The starting design was a 71-residue minibinder that laid a helix and a strand against the helices of a PE family protein from Actinomycetes.

Target sequence: MAEPSAAFPRIPQELALQVKAQIESLMEHATVAANQGLAAVEEVVMSGAHSGAAAVVSQQKAVEINTDLMKVINGCTNLAHKLGVSVAQFAQHDADATSQLQSISPL

Starting binder sequence: SPDDPYTVSIDADGILVPVEVESLESARLGFEIFKLLARLIINLFPAVRRITVRIRDEDGRILEEAVFIQN

In silico complex, binder last:
């Protein structure tokens, strides 16, 4: 007996791990962007656009910006964690439904 | 610092991550980073319907906003 059946959506643990890996890759790119932002400010200071006290303030600002961007990168990690928990709950529900349907089919 | 005046945030279907930062420059860079993250999440999670990325000042005023809608 062959039944045409629609595949149920599955969100297995592998998908959750793939999402985690993709977000970790994004965090690496964000780290590069944060360092590029600091380097861009340092370049403006070194170009002589700022001199004396203004140059010192600009360098302090660059350190502040880099510190703030590390907070943003930590925020990406926090979202990945929160999202992974929500996805795992959905994936568990789909796996249970699929298992019940497979138990009906004798094959 | 408890006096960080700007908040850059990402909200995926009510899952909110706010980040307080000292400067608008940091908030704008964080905004670009969160937009990249939003695009990644939208592409990988069909169940995520809406992601909102915002900058707010210390009075709660929205300075910038980008919204990503699932197809």
């Amino acid at each position: 007996m062959a039944e045409p059946s629609a595949a149920f959506p599955r969100i297995p643990q592998e998908l959750a791990l793939q999402v985690k890996a993709q977000i970790e890759s994004l965090m690496e790119h964000a780290t590069v962007a944060a360092n590029q932002g600091l380097a861009a400010v340092e370049e403006v200071v070194m170009s002589g656009a700022h001199s004396g006290a203004a140059a010192v303030v600009s360098q302090q600002k660059a350190v502040e910006i880099n510190t703030d961007l590390m907070k943003v990168i930590n925020g990406c990690t926090n979202l990945a964690h929160k999202l992974g928990v929500s996805v795992a709950q959905f994936a568990q529900h789909d796996a249970d439904a699929t298992s019940q349907l497979q138990s009906i089919s004798p094959l | 610092s408890p006096d960080d005046p700007y908040t850059v945030s990402i909200d995926a279907d009510g899952i909110l991550v706010p980040v307080e930062v000292e400067s608008l420059e940091s908030a704008r860079l964080g905004f670009e980073i969160f937009k990249l993250l939003a695009r990644l999440i939208i592409n990988l999670f069909p169940a995520v319907r809406r992601i909102t990325v915002r900058i707010r000042d210390e009075d709660g005023r929205i300075l910038e906003e980008a919204v990503f809608i699932q197809n």

The binder's helix covered a largely nonpolar surface that included target Ile23, Leu26, Val72, Cys76 and Leu79. Its second strand ran alongside, and several of its polar residues met target Lys61, Glu64, Asp68 and Lys71. All structures and binding effects described here are computed estimates that await experimental testing.

Each trial was compared with the parent, the best design up to that point. The first combined F34L and L40I in the binder's helix, where Phe34 touched target Val72 and Cys76, and Leu40 touched target Gln22 and Ile23. The variant was predicted to bind worse and could not be placed reliably on the target. Losing the aromatic ring may have left a gap, although the two effects were not separated.

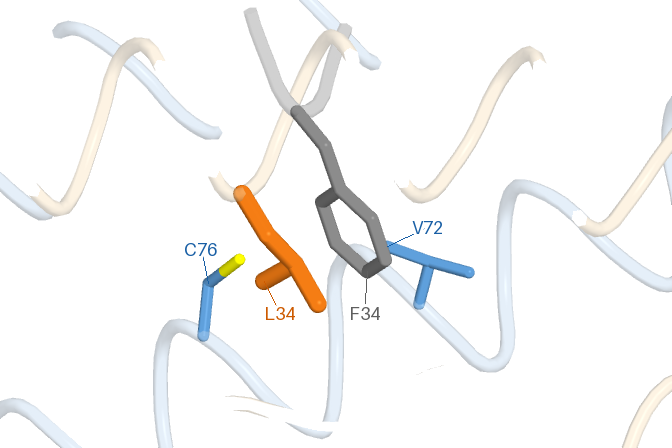
F34L beside target Val72 and Cys76, with the old side chain gray, the new one orange and target residues blue. These views use one predicted model apiece and draw its polar contacts as dashes; the text goes by what most predictions agree on, which may be fewer bonds.

Trial 2 made two loop replacements, E22S and F45L. Binder Glu22 lay against target Glu64 and made a backbone hydrogen bond to target Asp68, while Phe45 contacted target Val19, Leu83 and Val87. The pair was predicted to improve binding and was carried forward. Ser22 kept the backbone bond and added a side-chain bond to Asp68, and Leu45 met target Leu15 and Val19. Relief of repulsion between the glutamates plausibly contributed.

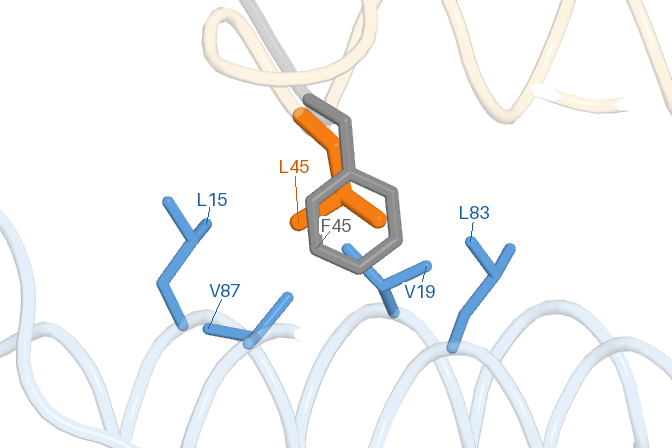
F45L with target Leu15, Val19, Leu83 and Val87.

In trial 3, E20P replaced a strand residue with a backbone hydrogen bond to target Lys71, and L44K replaced a helix residue touching target Val19 and Gln22. Predicted binding was about the same, so the parent stayed. Pro20 only grazed Lys71, and Lys44 retained just the Val19 contact. The effects could have been small or could have cancelled.

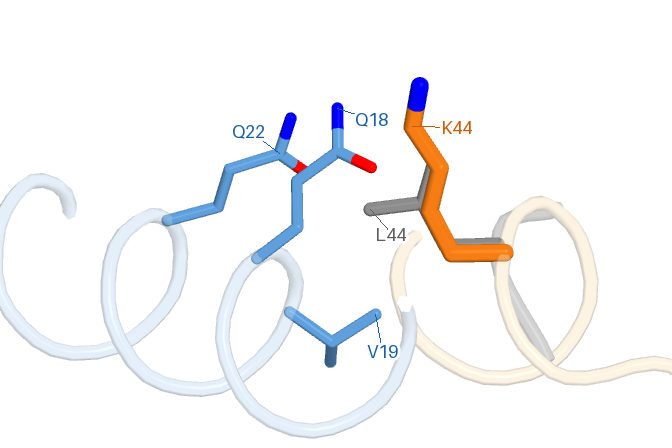
L44K near target Gln18, Val19 and Gln22.

Trial 4 paired S26V with L37F in the helix. Binder Ser26 hydrogen-bonded to target Asp68, and Leu37 sat among target Ile23, Cys76 and Leu79. This variant was inferior by the score. Val26 touched target Ile65 and Asp68 without the hydrogen bond, while Phe37 kept the same neighbors. The binder shifted, losing a backbone bond to target Lys82 and contacts with target Gln22 and Leu15. Either the missing hydroxyl or the added bulk could have been responsible.

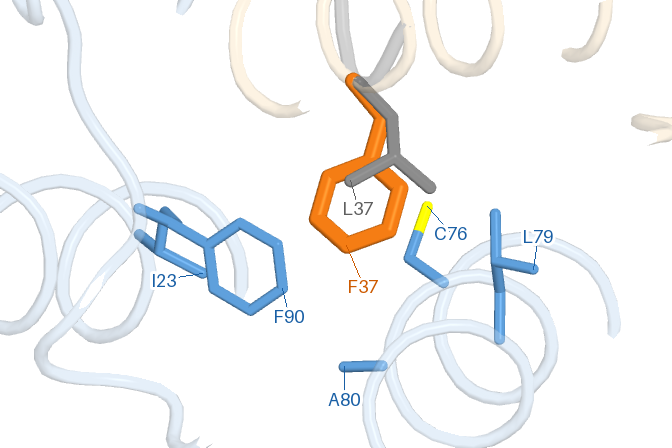
L37F among target Ile23, Cys76 and Leu79, with the old binder overlaid on the new pose.

Next came V21N and I41Y. Val21 on the binder's strand rested against target Asp68, and Ile41 on its helix against target Ile23, Leu79 and Leu83. Together the replacements were predicted to impair binding. Asn21 still touched Asp68, but Tyr41 exchanged Ile23 for target Ala80, and binder Leu37 also lost Ile23. A large, polar-tipped ring may have fitted this nonpolar patch poorly, though asparagine also tends to suit strands less well than valine.

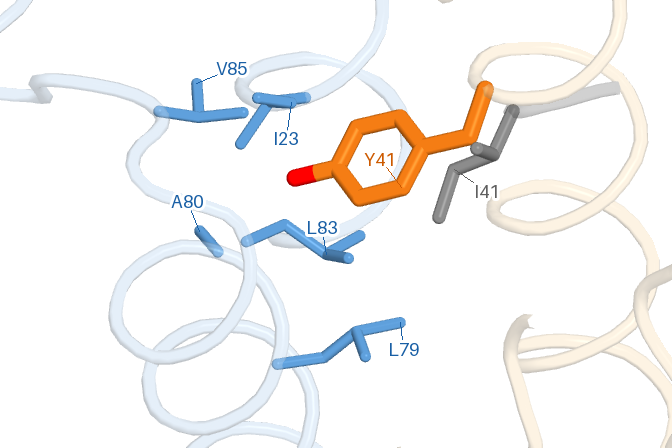
I41Y with target Ile23, Leu79, Ala80 and Leu83.

Trial 6 tested L45S alone, at the loop leucine touching target Leu15 and Val19. The variant was comparable by the score and was not adopted. Ser45 made no persistent contact, suggesting that the leucine's packing had contributed little in this parent.

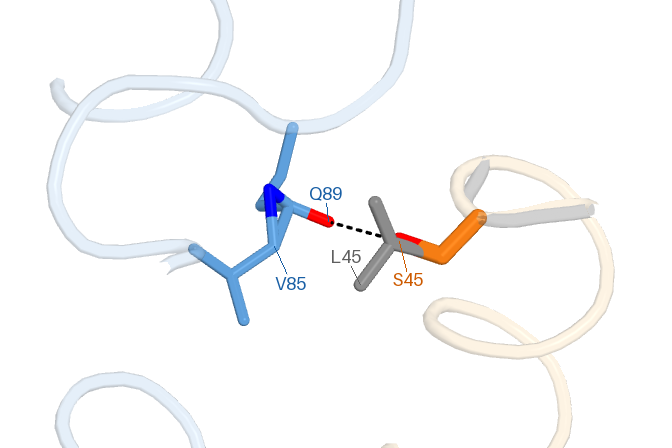
L45S near target Val85 and Gln89, with the old binder overlaid on the new pose.

Trial 7 applied E20P by itself, at the binder glutamate with the backbone bond to target Lys71. The variant was predicted to bind better and became the parent. Pro20 scarcely reached Lys71, but binder Leu45 gained a contact with target Ile11, and binder Val48 with target Phe8. Proline restricts the backbone and may have favored a useful strand shape, though its own contacts did not explain the gain. The comparison suggested that L44K had offset this benefit in trial 3.

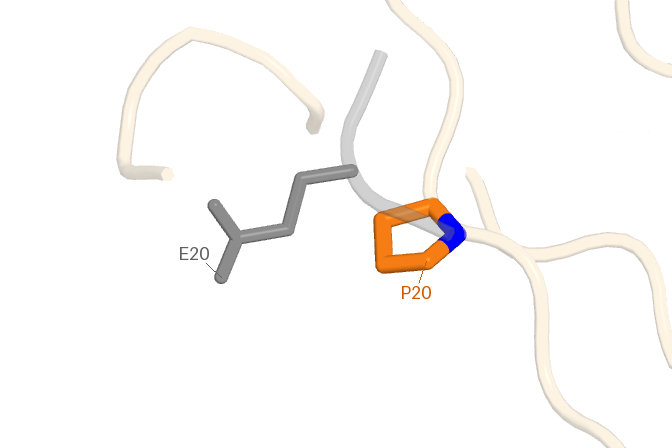
E20P, with no target residue close enough to be drawn.

In trial 8, S22Y replaced the serine bonded to target Asp68, and L29F the helix leucine touching target Leu69. Predicted binding was essentially unchanged, and the parent was retained. Tyr22 lost the side-chain bond but kept the backbone bond and touched target Glu64, while binder Ser23 gained a backbone bond to Asp68. Phe29 still met Leu69. The new interactions may have balanced the loss.

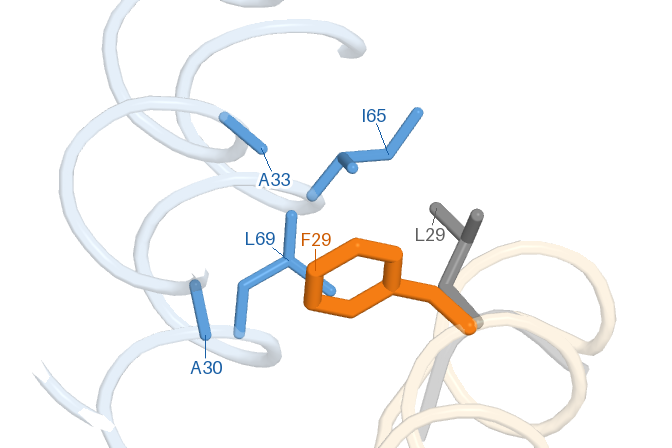
L29F among target Ala30, Ala33, Ile65 and Leu69.

Trial 9 combined V19W and S26R. Binder Val19 lay on the strand against target Lys71 and Val72, and Ser26 donated its hydrogen bond to target Asp68. The variant was predicted to bind far worse, and no dependable arrangement of the complex emerged. Both new side chains were much larger, so either might have crowded the interface.

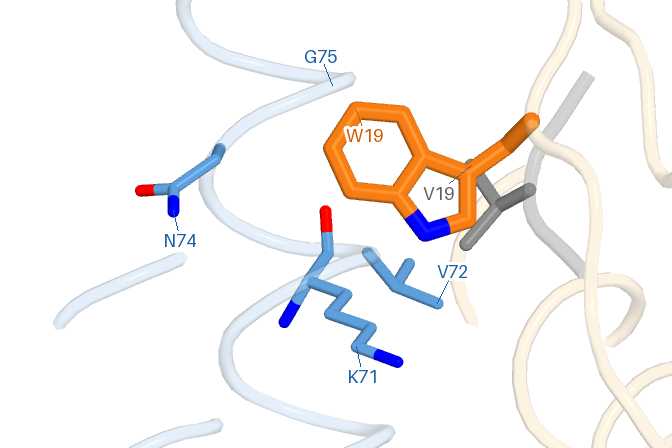
V19W beside target Lys71, Val72, Asn74 and Gly75.

S26F, in trial 10, changed only the serine facing target Asp68. It proved far inferior by the score, leaving the binder's placement uncertain. Phenylalanine lacks a hydroxyl and probably needed more room than the site offered.

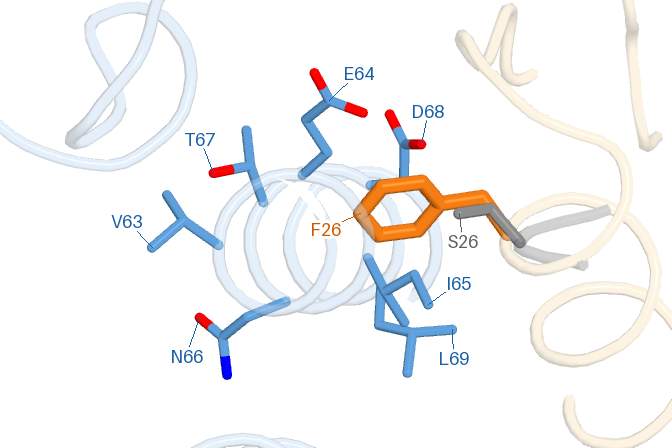
S26F near target Glu64, Ile65, Asp68 and Leu69, with the variant overlaid on the parent's pose.

Trial 11 tested S26R alone at the same contact with target Asp68. This replacement was predicted to impair binding severely, again without a reliable bound structure. Arginine can pair with aspartate, but here its size apparently outweighed any attraction. S26R was thus sufficient to account for trial 9, leaving the effect of V19W unknown.

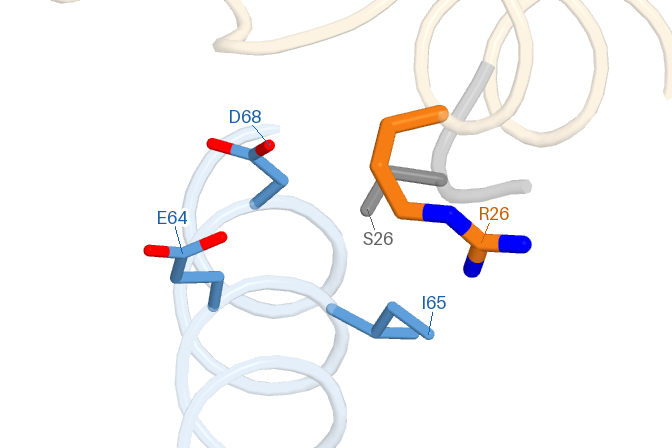
S26R with target Glu64, Ile65 and Asp68.

In trial 12, L36A shortened a helix residue that leaned on target Leu26. The variant was predicted to bind worse. Ala36 had no lasting contact, and packing elsewhere against target Ala30, Gly75 and Phe8 was lost, despite a new backbone bond between binder Pro20 and target Lys71. Alanine was probably too short to support this part of the helix.

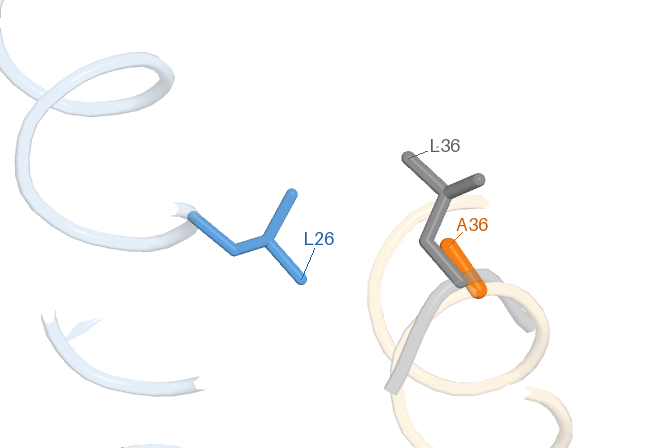
L36A beside target Leu26.

Trial 13 introduced L29I and L36Y, at leucines touching target Leu69 and Leu26, respectively. The result was inferior by the score. Both new residues kept those partners, yet binder Ile33, Phe34 and Leu45 lost contact with target Ala30, Gly75 and Ile11, respectively. The altered branching or the larger ring may have disturbed the seating of the helix.

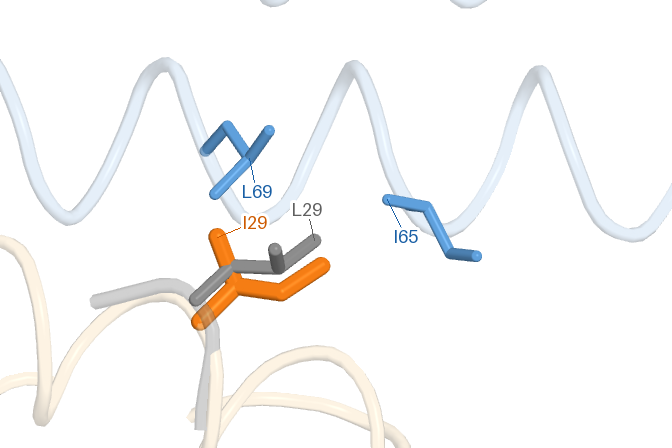
L29I near target Ile65 and Leu69.

Trial 14 combined L36E and L40I. Both binder leucines touched target Leu26, and Leu40 also met target Gln22 and Ile23. The variant was superior by the score and became the parent. Glu36 and Ile40 had the same partners as before, so the contacts did not explain the gain, and neither replacement could be credited alone. Glutamate's methylene groups may have supplied packing that alanine could not. The tolerance of Ile40 here also made F34L the likelier liability in trial 1.

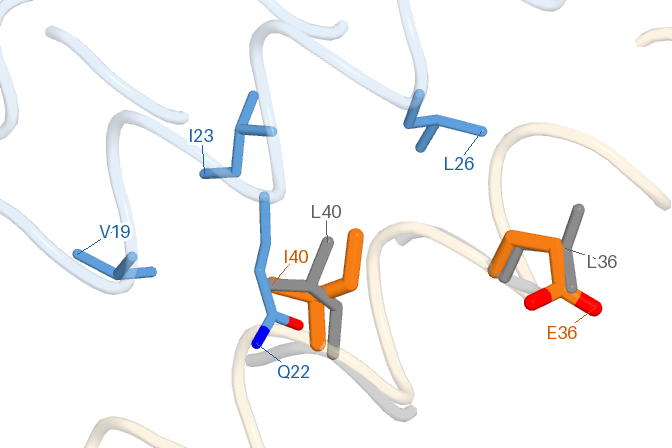
L40I and L36E with target Val19, Gln22, Ile23 and Leu26.

In trial 15, the replacements were D4Q and V21R. Asp4, in a binder loop, formed a salt bridge with target Lys71 while lying near the like-charged target Asp68, which Val21 touched. The variant was predicted to bind far worse. Gln4 hydrogen-bonded to Asp68 and Arg21 to its backbone, but the salt bridge was gone. That loss, or a bulky positive residue near Lys71, may have outweighed the new bonds.

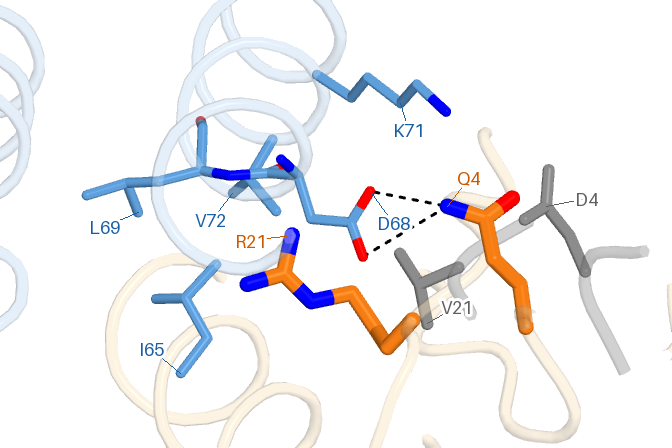
V21R and D4Q among target Ile65, Asp68, Leu69, Lys71 and Val72.

Trial 16 made I33L at a helix position touching target Ala30 and Val72. Predicted binding stayed about level, and the parent was kept. Leu33 additionally reached target Leu26, Ile73 and Cys76, a reminder that having more neighbors need not mean a better fit.

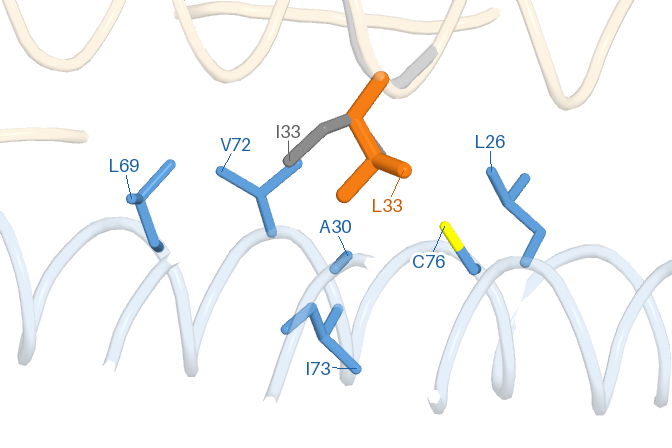
I33L with target Leu26, Ala30, Val72, Ile73 and Cys76.

The best design overall was that of trial 14, carrying E20P, E22S, L36E, L40I and F45L. It was predicted to bind far better than the start, with a confidently modelled interface.

Final binder sequence: SPDDPYTVSIDADGILVPVPVSSLESARLGFEIFKELARIIINLLPAVRRITVRIRDEDGRILEEAVFIQN

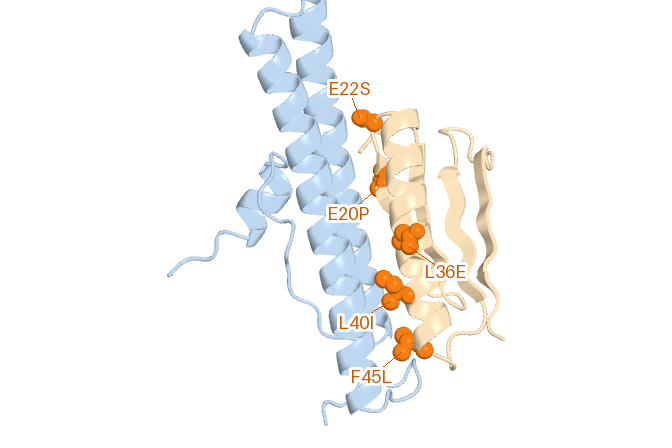
The final complex, with the target pale blue, the binder pale orange and side chains differing from the start as orange spheres.

For this target, the predictions favored a nonpolar helix face built from binder Leu29, Ile33, Phe34, Leu37, Ile40, Ile41 and Leu44, flanked by binder Val17 and Val19 on the strand. Around target Asp68 they favored small hydrogen-bond donors, at binder position 22 and especially 26, with binder Asp4 retained opposite target Lys71. Proline suited binder position 20, position 36 did best with a medium-length side chain reaching target Leu26, and position 45 was permissive. The clearest things to avoid were bulk at position 26 and shortening position 36 to alanine. Paired replacements also argued, less directly, against losing the ring at 34, adding rings at 36, 37 or 41, and placing positive charge at 21 or 44.